How can a binder cover a few nonpolar side chains when they lie among serines and acidic groups that are costly to strip of water? That is the problem posed by this mostly helical site on a carrier domain-containing protein from Actinomycetes. All structures and outcomes here come from computation, not from experiment.

Target sequence: MSPAELEEILTRVVHPDDPHRRVLLPDEQLDTPLDDLDVDSLSRAEMVAVLGDTYRIDISDEQAAALDTPRAVLEFVSAHATPGGPWA

Starting minibinder: SMEEVAGPIQEVIEAAQRALPYLNDHQREMVTELIDALRKVKTLNRLIRLLQIILRLLYKAKKEEPEAEEIAEAIRLAEELLEEAKRLAQ

The two are predicted to dock like this:
Amino acid sequence: MSPAELEEILTRVVHPDDPHRRVLLPDEQLDTPLDDLDVDSLSRAEMVAVLGDTYRIDISDEQAAALDTPRAVLEFVSAHATPGGPWA
Amino acid sequence: SMEEVAGPIQEVIEAAQRALPYLNDHQREMVTELIDALRKVKTLNRLIRLLQIILRLLYKAKKEEPEAEEIAEAIRLAEELLEEAKRLAQ
Repeated sequence: MSPAELEEILTRVVHPDDPHRRVLLPDEQLDTPLDDLDVDSLSRAEMVAVLGDTYRIDISDEQAAALDTPRAVLEFVSAHATPGGPWA
Repeated sequence: SMEEVAGPIQEVIEAAQRALPYLNDHQREMVTELIDALRKVKTLNRLIRLLQIILRLLYKAKKEEPEAEEIAEAIRLAEELLEEAKRLAQ
């Protein structure tokens, strides 16, 4: 998954009814805690649900608790969505 | 459609409000946010997500307060609505 795909997911869960507001993830914010990016506890729970559905991952409560920065999310999805993924 | 679930959504909101006194601080904060989100929800897919989240919290609360009828009623109504929302979303 790319930072742009994560921006889209976060925009959807943080601003579900506002087409003019976006969540942006420039490189310098990839290690910023989600709490500091205005991602509240409900939006984080919704993000986890969307990630599980989109990438077909069964995300445990312990795994979800570790997803506290955008980089942690990107690395988690990369590690679980296509394990040993083929080259095409 | 969302119109078909508007009444049931309100019933879940009211039951969740009655359950609030039996929740711990974290559960109460999350359920309060979920109630506000349920008032604004516009799609069945988001409704299904919100119901799954609130049910996880309510199941944990039920284990902690097994005698609280208010928690049991909120669970019952949320489960019924979740099944209906899934059927409508197909």

What happens with H26->Y, at a position in the binder's second helix that makes no lasting target contact? Predicted affinity is lower, so the starting design stays. The tyrosine finds no steady partner either, and binder K42 loses touch with target D17, for no evident reason.

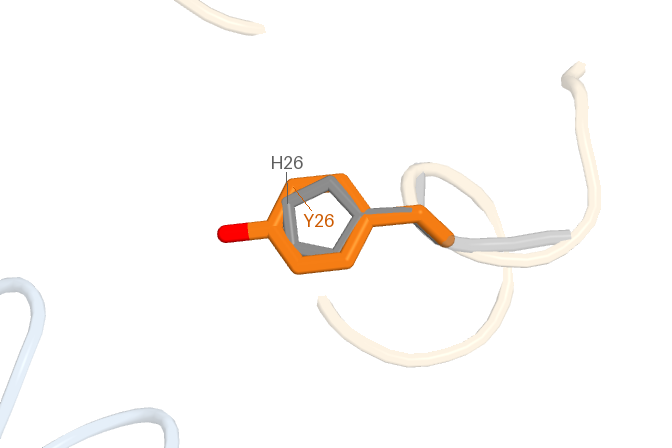
H26->Y, with the old side chain gray and the new one orange; target residues, blue in other close-ups, are too distant to draw. The close-ups each come from a single predicted structure, whose polar contacts are dashed; the text goes by what most predictions agree on, which may be fewer bonds.

Binder E33, also in helix 2, lies near the like charge of target D40. What does E33->D do? It is predicted to improve binding and is carried forward. D33 rests against target L42, and its shorter side chain may ease the repulsion.

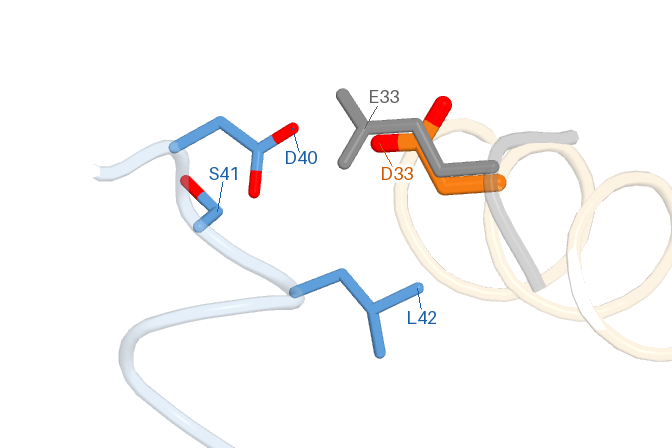
E33->D beside target D40, S41 and L42.

How does A37->M fare, where the helix 2 alanine only grazes target L42? Predicted affinity is far lower than for the best design so far. The mutant has no reliable placement on the target, suggesting that methionine does not fit the present arrangement.

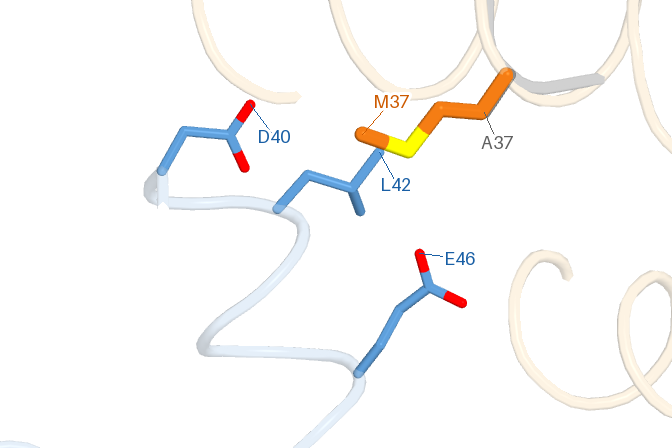
A37->M, overlaid on the earlier pose, with target D40, L42 and E46.

In helix 3, binder I53 lies against target A45 and E46. What follows from I53->W? The edit is predicted to impair binding severely. No dependable complex emerges, perhaps because the indole ring is too bulky to sit between the helices.

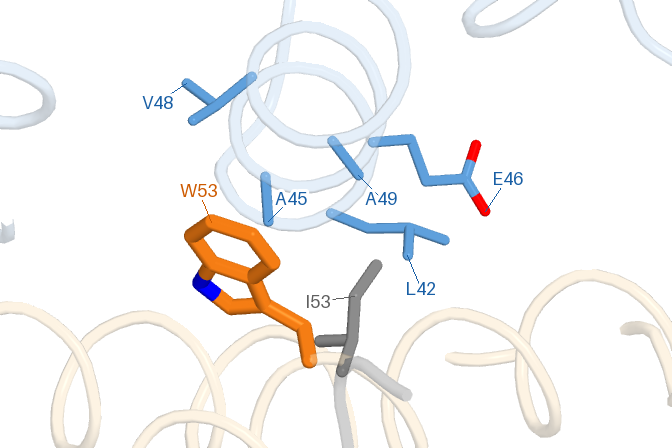
I53->W with target L42, A45, E46, V48 and A49.

What if M30->K and K42->T come together, replacing a helix 2 contact with target S41 and L42 and a loop contact with target D17? Predicted affinity is much lower, and the binding geometry is uncertain. Burying lysine's charge could be costly, though neither edit is tested alone.

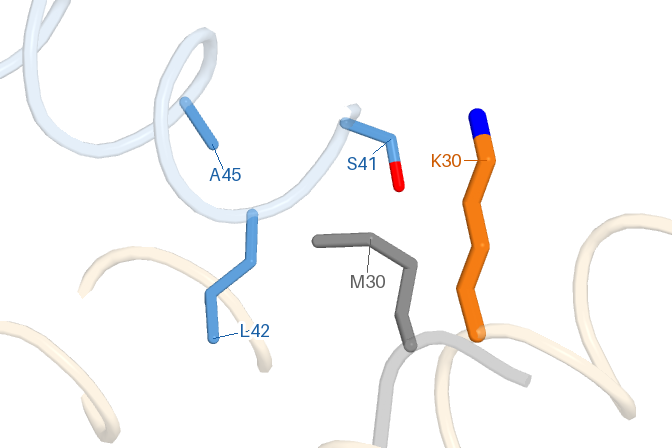
M30->K near target S41, L42 and A45.

Binder A37 brushes target L42, while binder K42 meets target D17. What about A37->L with K42->Y? This pair is predicted to impair binding greatly. Without a trustworthy structure, crowding by leucine cannot be separated from the change in the loop.

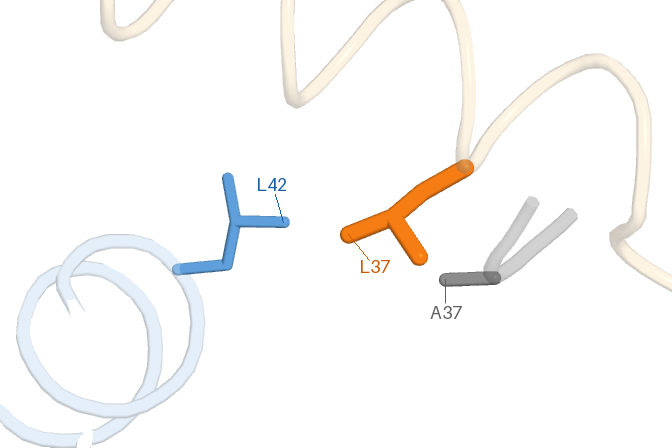
A37->L next to target L42.

Binder K40 in helix 2 just reaches target D17. Binder R49 in helix 3 forms a salt bridge with target E46, touches target A49 and V50, and lies near the positive target R12. How do K40->H and R49->N fare together? Predicted affinity is far lower, with no convincing pose. Losing the salt bridge is a plausible cause, although histidine may contribute.

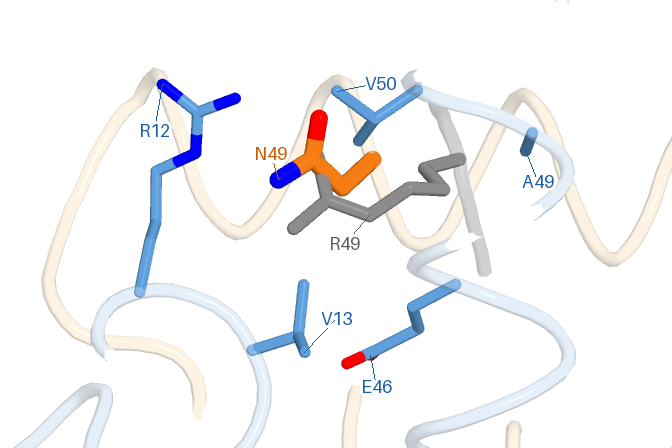
R49->N among target R12, V13, E46, A49 and V50.

What does M30->V do to a binder whose methionine covers target S41 and L42? It is predicted to impair binding sharply. Valine touches target A45 instead, binder R49 leaves target A49 and V50, and binder L50 leaves target E46. A short, branched side chain probably cannot match methionine's reach.

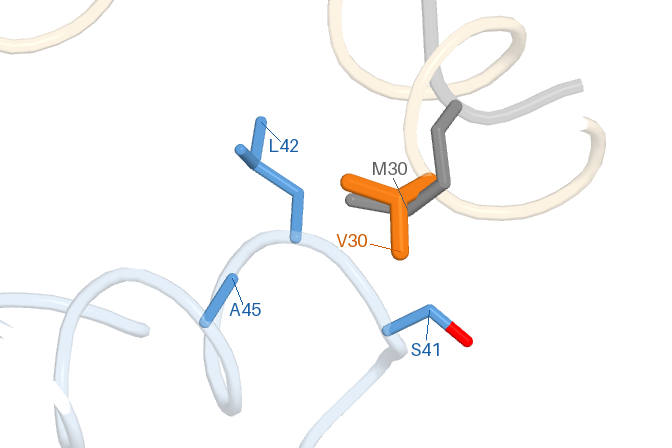
M30->V with target S41, L42 and A45.

Binder A16, in helix 1, has no steady target partner. Does A16->L matter? Predicted affinity is much lower. Leucine gains no partner, while binder D33 loses target L42 and binder R49 loses target A49 and V50. The extra bulk may act indirectly, by disturbing the binder's own helix packing.

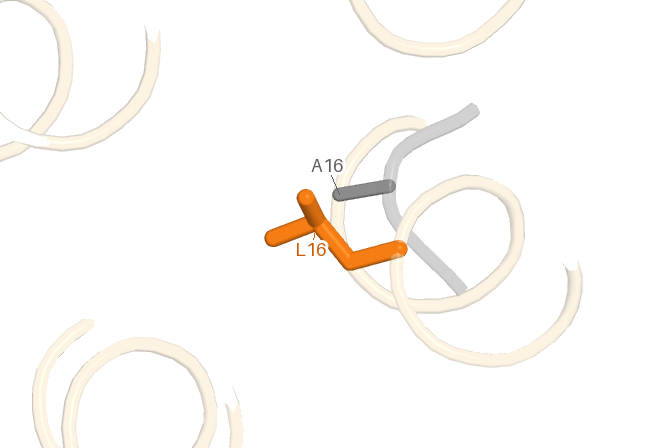
A16->L, with no target residue near enough to draw.

What comes of A37->E and R46->M, when the alanine skims target L42 and the helix 3 arginine touches target P16 and pairs with target E46? The mutant is predicted to impair binding heavily and cannot be placed reliably. Adding an acid while removing a positive charge probably suits this acidic surface poorly, but each edit's share is unknown.

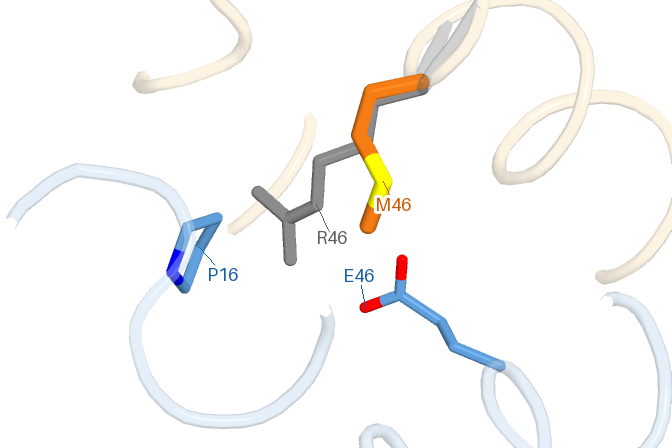
R46->M, overlaid on the earlier pose, with target P16 and E46.

Binder H26 still lacks a steady contact, and binder A37 still grazes target L42. What happens when H26->Y and A37->M are combined? Predicted affinity is higher, and both join D33 in the best design so far.

The binder shifts on the target. Its Y26 now lies against target D61, A64 and A65, and its M37 against target D40, S41 and L42. Binder N24 and Q27 gain hydrogen bonds to target D61, and binder D33 gains one to target S41. In exchange, binder M30 and D33 leave target L42, and binder R46 leaves target P16. Each edit was unfavorable alone (H26->Y before D33 was present), so the two larger side chains seem to support a pose that neither secures separately.

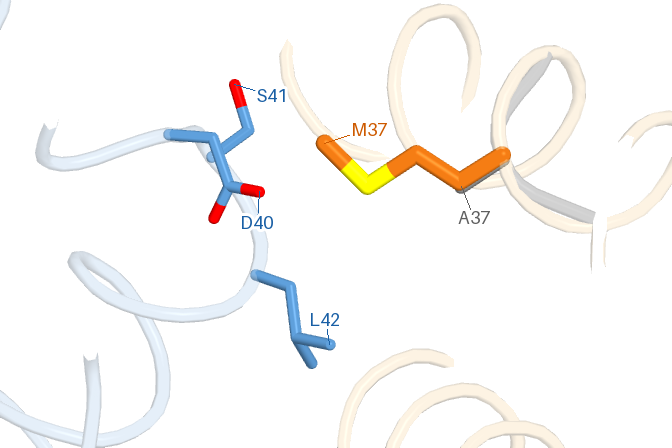
A37->M with target D40, S41 and L42, the old binder overlaid on the new pose.

In this pose, binder M30 touches target S41 and A45. Binder R49 hydrogen-bonds to the backbone of target V13, lies along target P16 and L42, and pairs with target E46. What do M30->Q and R49->G do? Predicted affinity is far lower, and no credible complex forms. Glycine cannot supply arginine's contacts and may loosen the helix, though the more polar glutamine could also matter.

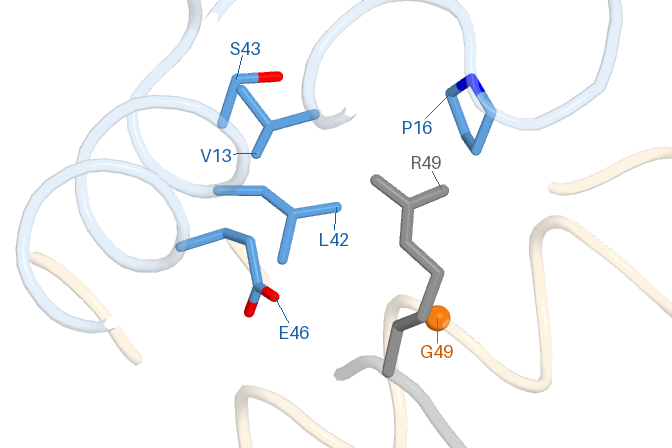
R49->G amid target V13, P16, L42, S43 and E46.

How does D33->T fare, given that the aspartate touches target S41 and hydrogen-bonds to it? It is predicted to impair binding strongly, leaving the pose unresolved. Threonine can also form hydrogen bonds, but may lack the carboxylate's reach and geometry.

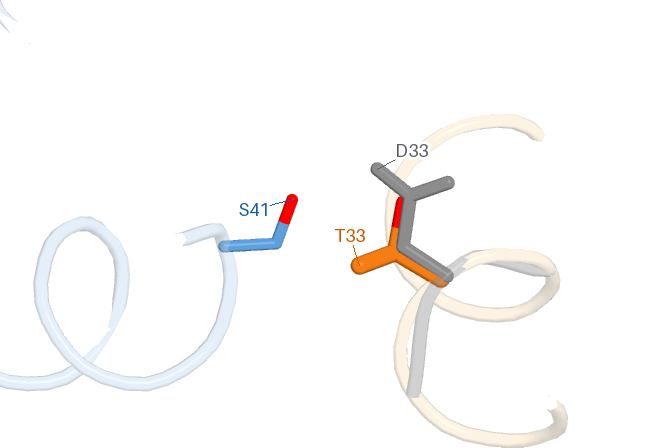
D33->T, overlaid on the earlier pose, beside target S41.

Binder I53 now sits against target L42, A45 and E46. What is the effect of I53->A? Predicted affinity is higher, and the edit is kept. Alanine only brushes target L42 and A45, and binder M37 loses target L42. Lost contacts do not explain a gain, but a smaller side chain may let the helices settle with less strain.

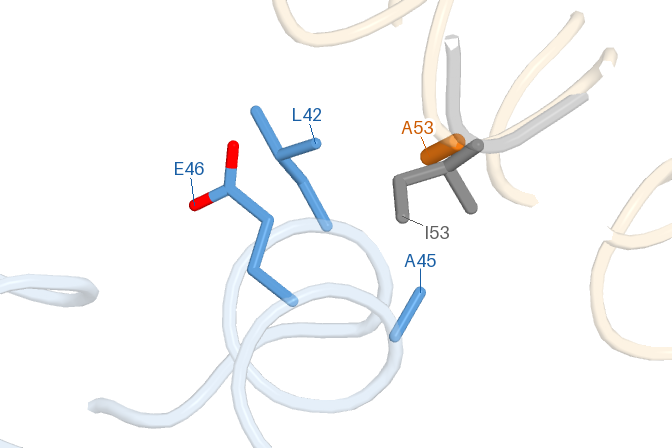
I53->A facing target L42, A45 and E46.

What about G7->E, at a helix 1 position without any lasting target contact? Predicted affinity is essentially unchanged, and the best design so far keeps its glycine. The glutamate also makes no steady contact, which probably explains the indifference.

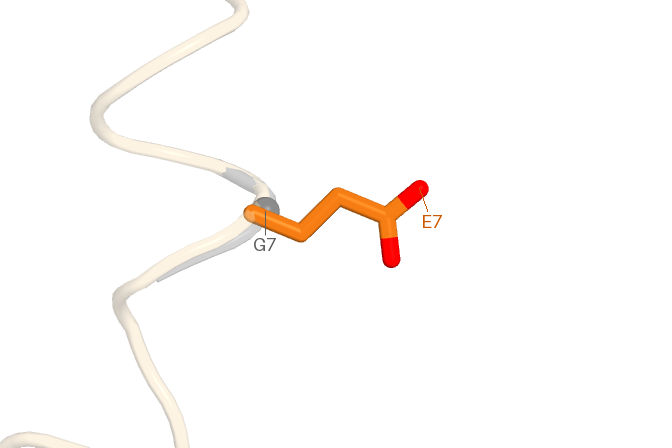
G7->E, with no target residue within drawing distance.

Binder R49 still engages target P16, L42, E46 and the V13 backbone. What follows from R49->I? This edit is predicted to impair binding greatly. Isoleucine touches target L42 and E46, and binder M37 regains target L42, but the salt bridge and backbone hydrogen bond are gone. Nonpolar packing apparently cannot replace them.

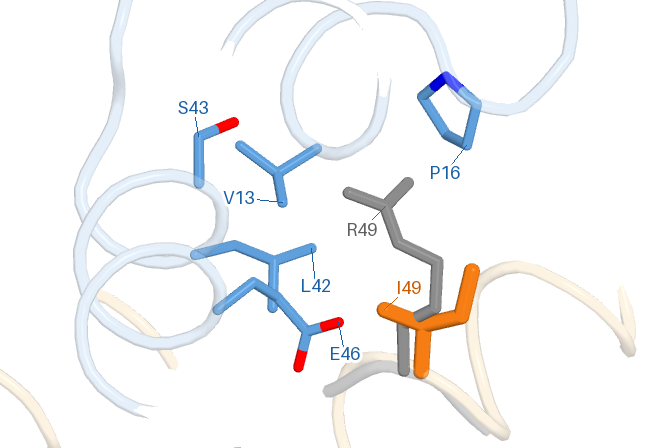
R49->I with target V13, P16, L42, S43 and E46.

What does A53->W do, where the alanine lightly touches target L42 and A45? Predicted affinity is far lower, with no well-defined pose. Tryptophan is thus disfavored here both before and after the shift, consistent with limited room.

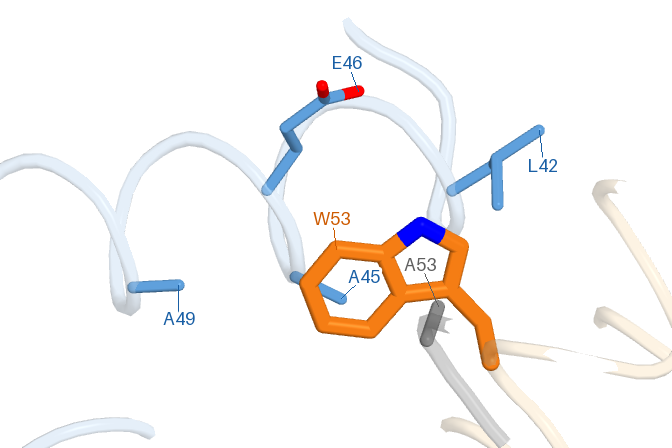
A53->W near target L42, A45, E46 and A49.

The best design overall carries H26->Y, E33->D, A37->M and I53->A, and its predicted affinity is far higher than that of the start.

Final sequence: SMEEVAGPIQEVIEAAQRALPYLNDYQREMVTDLIDMLRKVKTLNRLIRLLQAILRLLYKAKKEEPEAEEIAEAIRLAEELLEEAKRLAQ

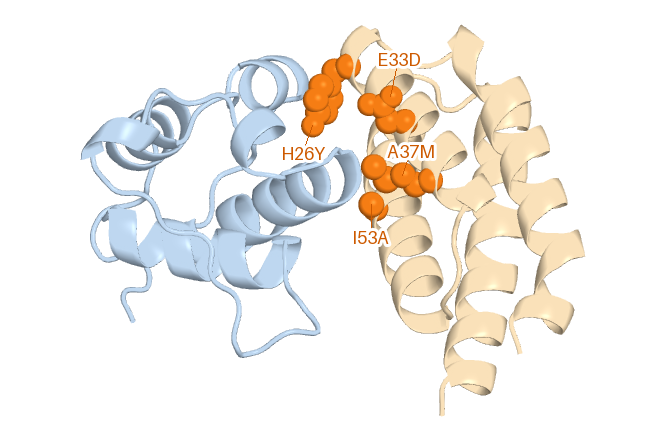
The final complex, with the target pale blue, the binder pale orange and side chains that differ from the start as orange spheres.

The predictions favor a binder that meets this target with two helices. On helix 2, they favor aromatic Y26 over target D61, A64 and A65, in partnership with flexible M37 over target D40 and S41. Between these, the long, nonpolar M30 covers target S41 and A45, the short carboxylate of D33 hydrogen-bonds to target S41, and L34 meets target L42. Binder N24, Q27 and K60 give target D61 polar partners, although no mutant tests them.

On helix 3, the predictions favor a small residue at binder position 53 and arginine at 49, which combines packing with a salt bridge to target E46 and a hydrogen bond to the target V13 backbone. Binder R46 pairs with target D40 and joins binder L50 against target L42.

The binder edits to avoid are tryptophan at 53, valine at 30, threonine at 33, loss of arginine at 49, and enlarging 37 without tyrosine at 26. Even away from the interface, added bulk such as leucine at 16 can be predicted to impair binding.